Engineer: The target is a phage head-tail joining protein from Bacillota.

Target sequence: MIADYLNQTATWKRTVGLNEYGEPITTSQTIKVRWEGKRRLVRDRQGQEVVSEARFFCLEEVQPGDIVEYGGREWPIIAVTEIPDLDGNIIYREVAC

Starting minibinder: SNNITPKERKEFIKEMTDYFDEVGDPDVFMDAVEEIRDAGNPSYALLGLEFFFRVLLEKEKQN

In silico complex, binder last:
């Protein structure tokens, strides 16, 4: 059921440092998401209201400042809401980008 | 977000359970959660999401 719902593929990208030439070192991995293109006003990490153009759910610990690639676009992650499972060990994420 | 009392939480979960049993389609259920958010009830929308993922996880374990 979760796998049937999180049935779309995206790429999660994170900058983890700089190389010896000062260029960003970026990791990326494929993740499963449920993506919706829905325009919405959200608050960023600084508390400012910004317009989000898409929202997705995922299981991975994505963070604001990371980038998700979906639909041929790179989407900066604006905000993440953690959705706890009270009896389980899984935390779900609603991600605005 | 405002706190939801334990009584309000229990009543809401029962309503969502009845609704999910009626529709049986997770996409239809998610649309209902979004309608709650769009109506200005973010605390109840979050509770709906918690319930939704719990139900998905429980059904996955039964398989």
């Amino acid at each position: 059921m979760i796998a049937d719902y999180l049935n779309q593929t995206a790429t999660w990208k994170r900058t983890v440092g700089l190389n010896e030439y000062g260029e960003p070192i970026t990791t990326s991995q494929t993740i499963k998401v449920r993506w919706e293109g829905k325009r919405r006003l959200v608050r960023d990490r600084q508390g400012q209201e910004v317009v989000s153009e898409a929202r997705f759910f995922c299981l991975e610990e994505v963070q604001p400042g990371d980038i998700v690639e979906y639909g041929g676009r790179e989407w900066p992650i604006i905000a993440v809401t953690e959705i706890p499972d009270l009896d389980g060990n899984i935390i779900y994420r609603e991600v605005a980008c | 977000s405002n706190n939801i009392t334990p009584k309000e939480r229990k009543e809401f979960i029962k309503e969502m359970t009845d609704y999910f049993d009626e529709v049986g389609d997770p996409d239809v259920f998610m649309d209902a959660v979004e309608e709650i958010r769009d109506a200005g009830n973010p605390s109840y929308a979050l509770l709906g999401l918690e319930f939704f993922f719990r139900v998905l996880l429980e059904k996955e374990k039964q398989n």

All structures and binding outcomes here are computational predictions, and none has been measured.

What does the binder mutation R37→L do to affinity for the target?

Analyst: It lowers predicted affinity. In the starting design, our reference, R37 on helix 2 forms a salt bridge with target E94, close to target R40 and R55. The leucine variant has no reliably predicted pose, but a hydrophobic side chain probably suits such a charged patch poorly.

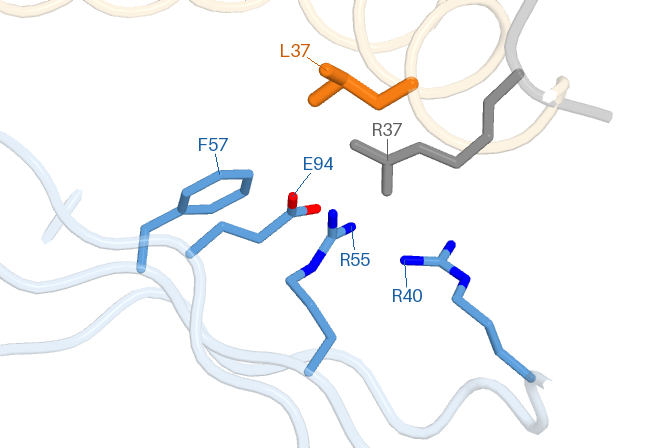
R37→L laid onto the earlier design's pose, with the old side chain in gray, the new one in orange and target R40, R55, F57 and E94 in blue. Only one of the repeated predictions is pictured each time, with dashes for its possible hydrogen bonds; the discussion ignores those that don't recur across predictions.

Engineer: If we swap in L56→W, does the binder hold onto the target any differently?

Analyst: Yes, its predicted hold weakens. Binder L56, on helix 3, rests against target M1 and Y5. With tryptophan the binder cannot be placed with confidence, so it is only an inference that the large ring system fits badly there.

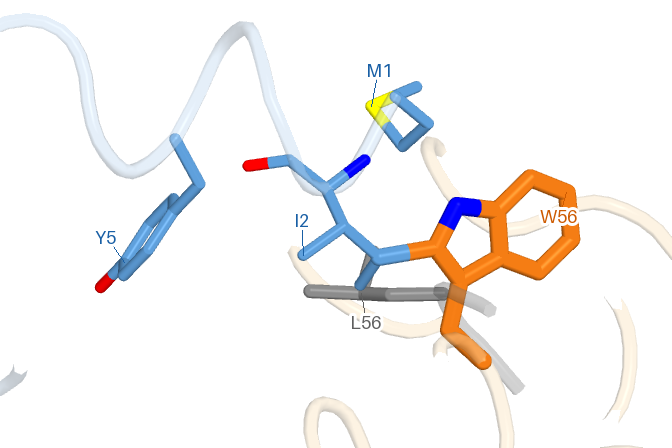
L56→W, shown with target M1, I2 and Y5.

Engineer: Does the E34→D variant retain less affinity than the reference?

Analyst: No, it is predicted to have more, and it becomes the reference. On binder helix 2, E34 forms salt bridges with target K38, R40 and R55, near the like charge of target E94. Aspartate keeps the bridges to K38 and R55 and lies against K38, though it loses R40 and has both target E36 and E94 nearby. Elsewhere, binder E50 now touches target P84. The shorter acid may let the helix sit more comfortably, since the charge pairings alone don't explain the gain.

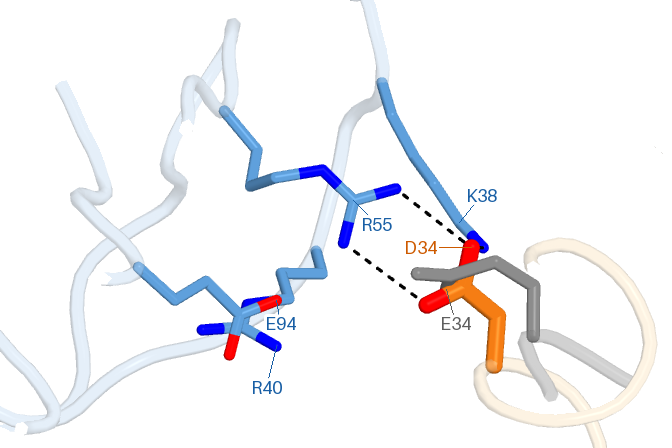
E34→D, shown with target K38, R40, R55 and E94.

Engineer: Does the M30→R variant bind more tightly or more loosely than the reference?

Analyst: Far more loosely, by prediction. Binder M30, on helix 2, lies against the ring of target F57. The arginine variant yields no dependable pose. Putting a charge into this hydrophobic contact is the likely cost.

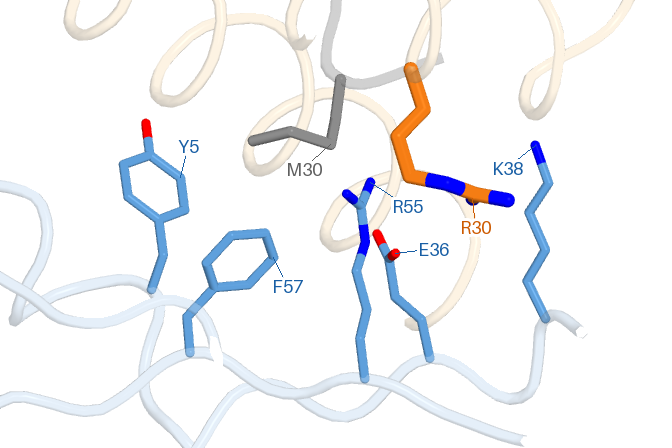
M30→R, shown with target Y5, E36, K38, R55 and F57.

Engineer: What does E50→S do to the binder's affinity?

Analyst: It raises computed affinity, so the reference now carries E34→D + E50→S. Binder E50, on helix 3, simply leans on target P84. Serine hydrogen-bonds to the P84 backbone and touches target L86. Other contacts appear too: binder R9 bonds to the L86 backbone, binder I13 packs against L86, and binder R54 pairs with target D87. A small polar side chain seems to let this target loop settle against the binder.

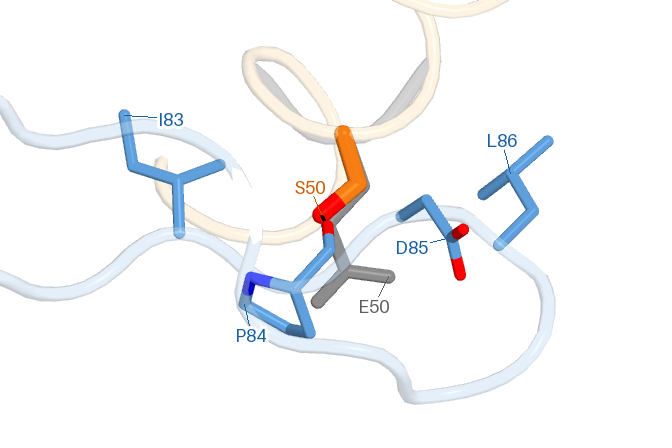
E50→S, shown with target I83, P84, D85 and L86.

Engineer: If we swap in I13→T, does the binder's hold change?

Analyst: Yes, it is expected to loosen. On binder helix 1, I13 covers target L86, whereas threonine finds no lasting contact. The hydrogen bond from binder R9 to the L86 backbone also goes. Threonine is probably too small and polar to support that leucine.

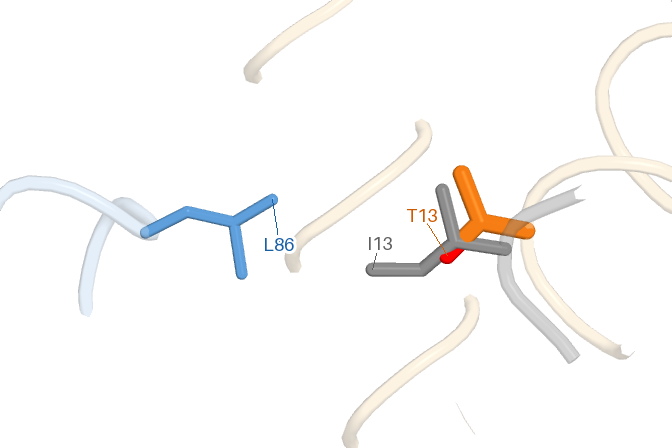
I13→T, shown with target L86.

Engineer: Does the L56→F variant retain less affinity than the reference?

Analyst: Yes, it is predicted to retain less. In the current reference, binder L56 touches target M1, I2 and Y5, while phenylalanine reaches only M1. Together with the tryptophan result, this suggests that the site fits a branched aliphatic side chain better than an aromatic ring.

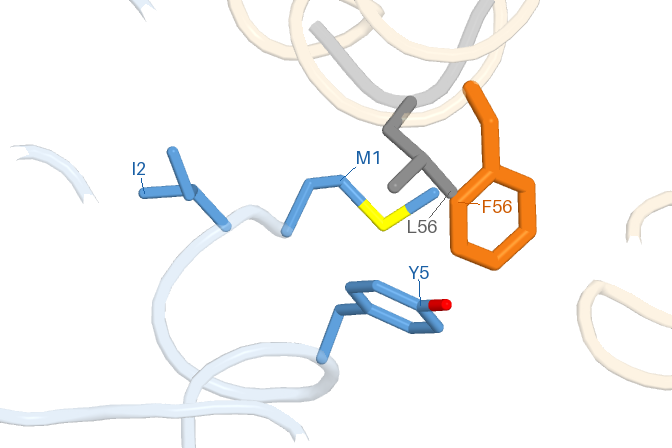
L56→F, shown with target M1, I2 and Y5.

Engineer: Does R37→D make binding tighter or looser?

Analyst: Looser, as modelled. Binder R37 bridges to target E94 and lies along target R40. Aspartate loses the bridge and only grazes R40. An acid could in principle pair with that arginine, but this one appears too short to do so.

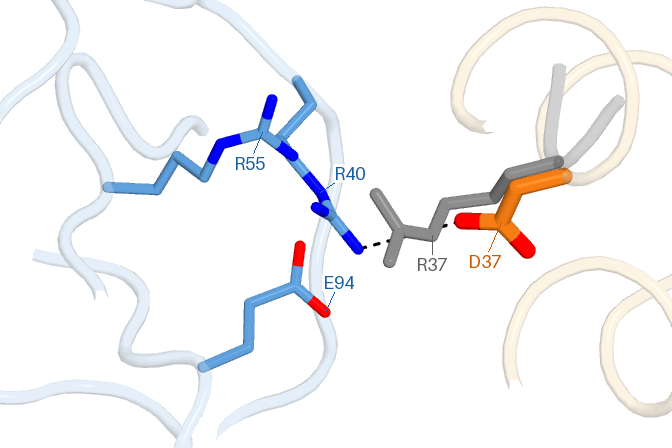
R37→D, shown with target R40, R55 and E94.

Engineer: What does F51→V do to affinity for the target?

Analyst: It raises predicted affinity, making E34→D + E50→S + F51→V the reference. Position 51, on binder helix 3, only brushes target L86 with either side chain. Elsewhere, binder F53 gains contact with target I2, and binder K59 loses contact with target M1. The smaller residue may subtly change how the helix sits, but its own contacts don't explain the result.

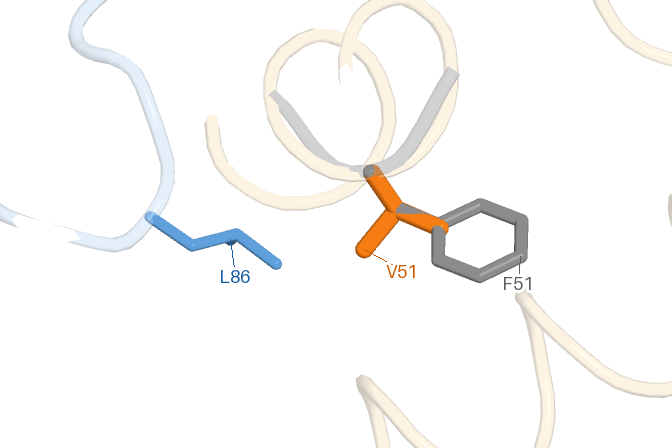
F51→V, shown with target L86.

Engineer: With R54→T swapped in, does the binder hold on any differently?

Analyst: Yes, it holds less well in the prediction. Binder R54, on helix 3, lies against target L86 and forms a salt bridge with target D87. Threonine still touches L86 but has no charge to offer D87, and binder S50 loses its own contact with L86. Arginine's reach and charge probably both help secure this loop.

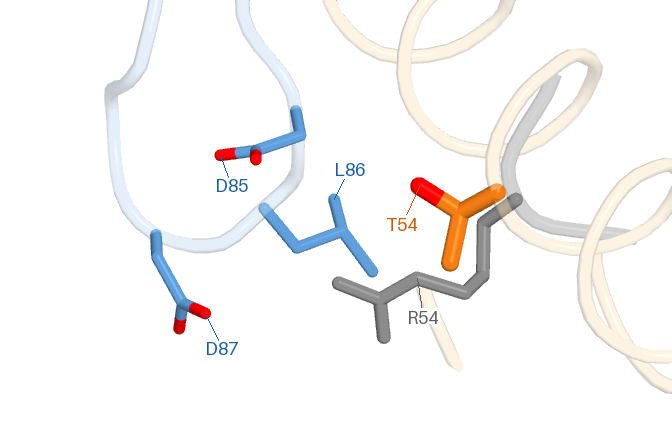
R54→T, shown with target D85, L86 and D87.

Engineer: Does the N63→Q variant retain less affinity than the reference?

Analyst: No, computed affinity is about the same, and the reference keeps N63. This is the binder's last residue, in a loop with no persistent target contact. Glutamine just skims target D4, and binder D34 picks up some packing against target K38, but neither seems to matter much.

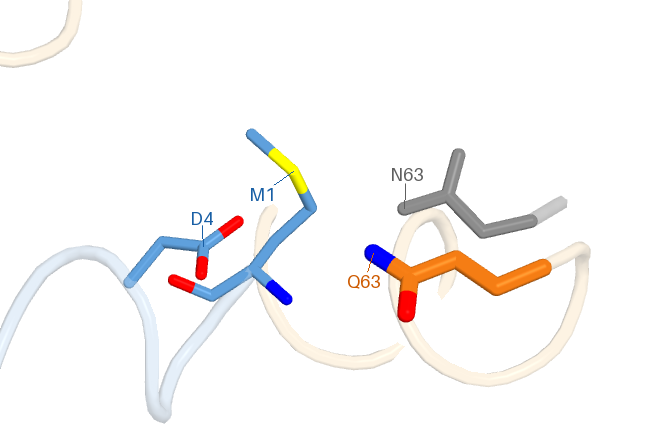
N63→Q, shown with target M1 and D4.

Engineer: Does the R9→P variant bind more tightly or more loosely?

Analyst: It is expected to bind more loosely. Binder R9, on helix 1, hydrogen-bonds to the backbone of target L86, and proline makes no stable contact. Binder L46 also parts from target P84, and binder F53 from target I2. Proline lacks the backbone hydrogen that helices rely on, so it may distort helix 1 as well as remove a bond.

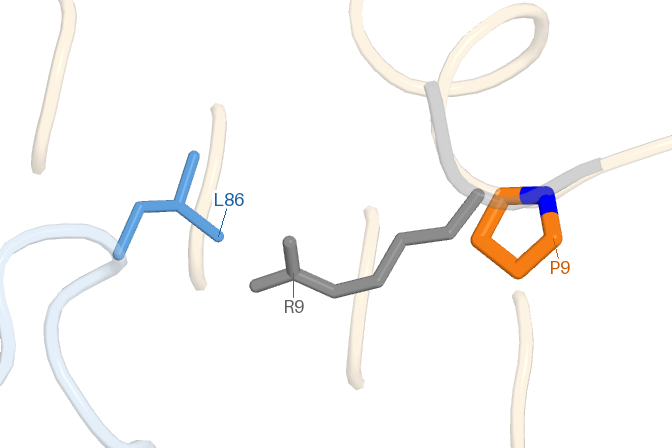
R9→P, shown with target L86.

Engineer: What does D34→L do to the binder's affinity?

Analyst: It lowers modelled affinity. Binder D34 forms salt bridges with target K38 and R55, while leucine makes only glancing contact with those two and target E94. Binder F53 also loses target I2. Removing the acid should ease repulsion from target E36 and E94, but the bridges, which both aspartate and glutamate can make, appear to be worth more.

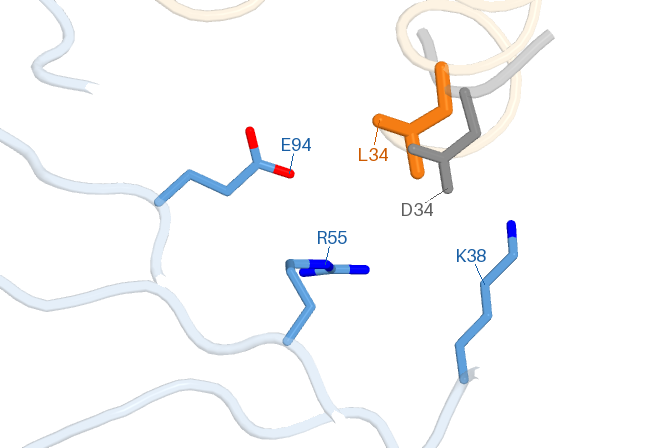
D34→L, shown with target K38, R55 and E94.

Engineer: If we swap in F53→I, is the hold on the target any different?

Analyst: Yes, the predicted hold is weaker. From binder helix 3, F53 nestles among target I2, Y5, F57, I83 and Y92. Isoleucine keeps I2 and Y92 but trades the others for target D85 and I91. Binder L49 gains a backbone hydrogen bond to target Y92, which apparently cannot make up for the ring's broad hydrophobic packing.

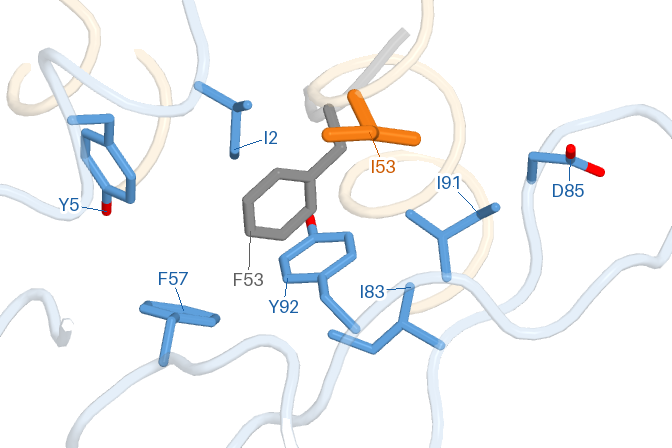
F53→I, shown with target I2, Y5, F57, I83, D85, I91 and Y92.

Engineer: Does the P42→E variant retain less affinity than the reference?

Analyst: No, it is predicted to retain about the same, so P42 stays. Neither proline nor glutamate at this spot on binder helix 3 keeps any contact with the target, which is probably why so different a side chain is tolerated.

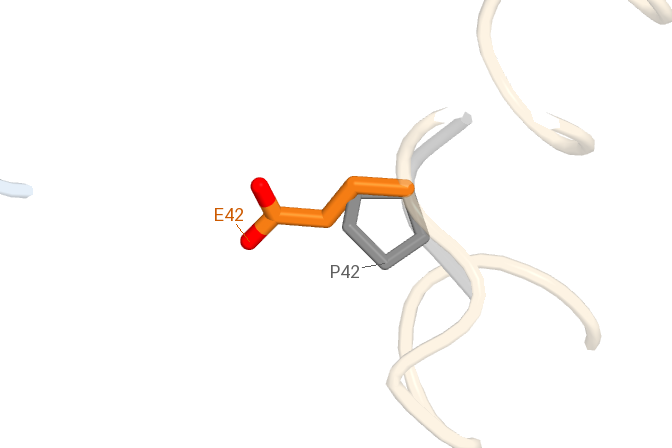
P42→E, with no target residue close enough to be drawn.

Engineer: Is binding tighter or looser with M30→F?

Analyst: Far looser, according to the prediction. Binder M30 rests on target F57, and phenylalanine touches both F57 and target Y5. Binder D31 gains a salt bridge with target K38, while binder F53 loses target I2. Those contacts don't account for so large a drop. Since arginine also fares very badly, I infer that the site needs a side chain that is both nonpolar and slender.

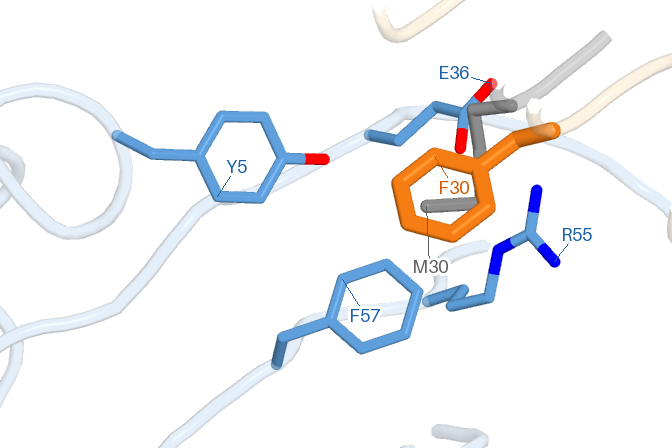
M30→F, shown with target Y5, E36, R55 and F57.

Engineer: What does R37→E do to affinity for the target?

Analyst: Nothing meaningful; predicted affinity holds steady, and the reference keeps R37. The binder's arginine pairs with target E94 while sitting near the positive target R40 and R55. Glutamate reverses the arrangement, pairing with R40 while sitting near E94. Given the losses with leucine and aspartate, the position seems to accept either charge, provided the side chain is long enough to reach a partner.

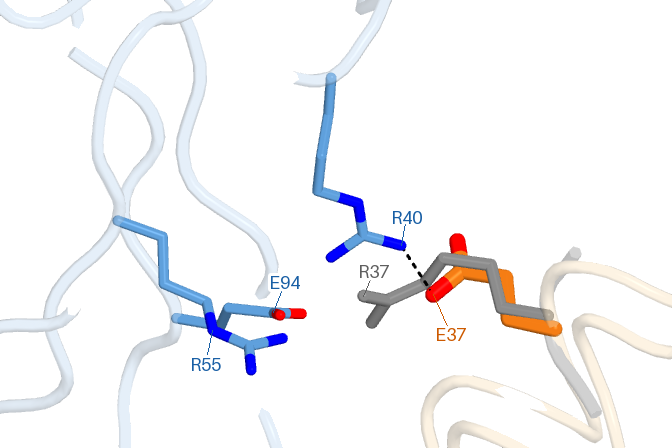
R37→E, shown with target R40, R55 and E94.

Engineer: Which variant ranks best overall?

Analyst: The one carrying E34→D + E50→S + F51→V. It is predicted to bind far better than the starting design, and its interface is modelled with confidence.

Its sequence: SNNITPKERKEFIKEMTDYFDEVGDPDVFMDAVDEIRDAGNPSYALLGLSVFFRVLLEKEKQN

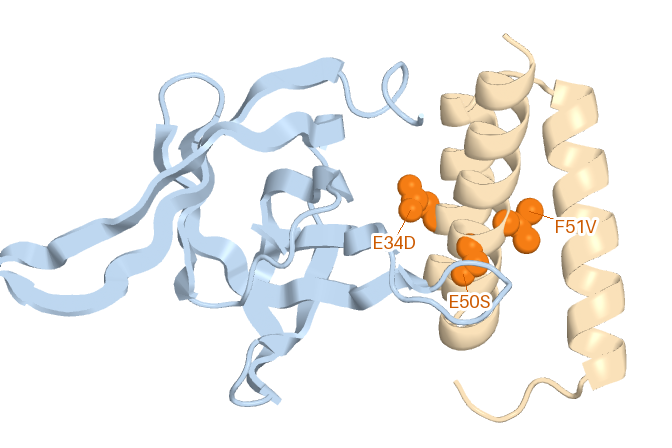
The whole final complex, with the target in pale blue, the binder in pale orange and the side chains that differ from the start as orange spheres.

Engineer: What does this target want from a binder?

Analyst: The predictions favor a closely fitted hydrophobic center. That means a flexible methionine at binder position 30 against target F57, a phenylalanine at 53 spanning target I2, Y5, F57, I83 and Y92, and a leucine at 56 against target I2 and Y5. Binder P26, L46, L49, F52 and L57 extend this packing, though no variant tests them.

At the target's charged patch, they favor an acid at binder position 34, preferably aspartate, to pair with target K38 and R55. Binder position 37 does best with a long charged side chain that reaches either target E94 or target R40.

Along target P84 to D87, they favor a small hydrogen-bonding serine at binder position 50. Around it, binder R9 bonds to the backbone of target L86, binder I13 packs against that leucine, and binder R54 pairs with target D87. Valine is preferred to phenylalanine at binder position 51, for unclear reasons, while the changes tried at 42 and 63 matter little.

For predicted affinity, the main things to avoid in the binder are arginine or phenylalanine at position 30. Also disfavored are aromatic rings at 56, leucine at 34 or 37, a short acid at 37, isoleucine at 53, threonine at 13 or 54, and proline at 9.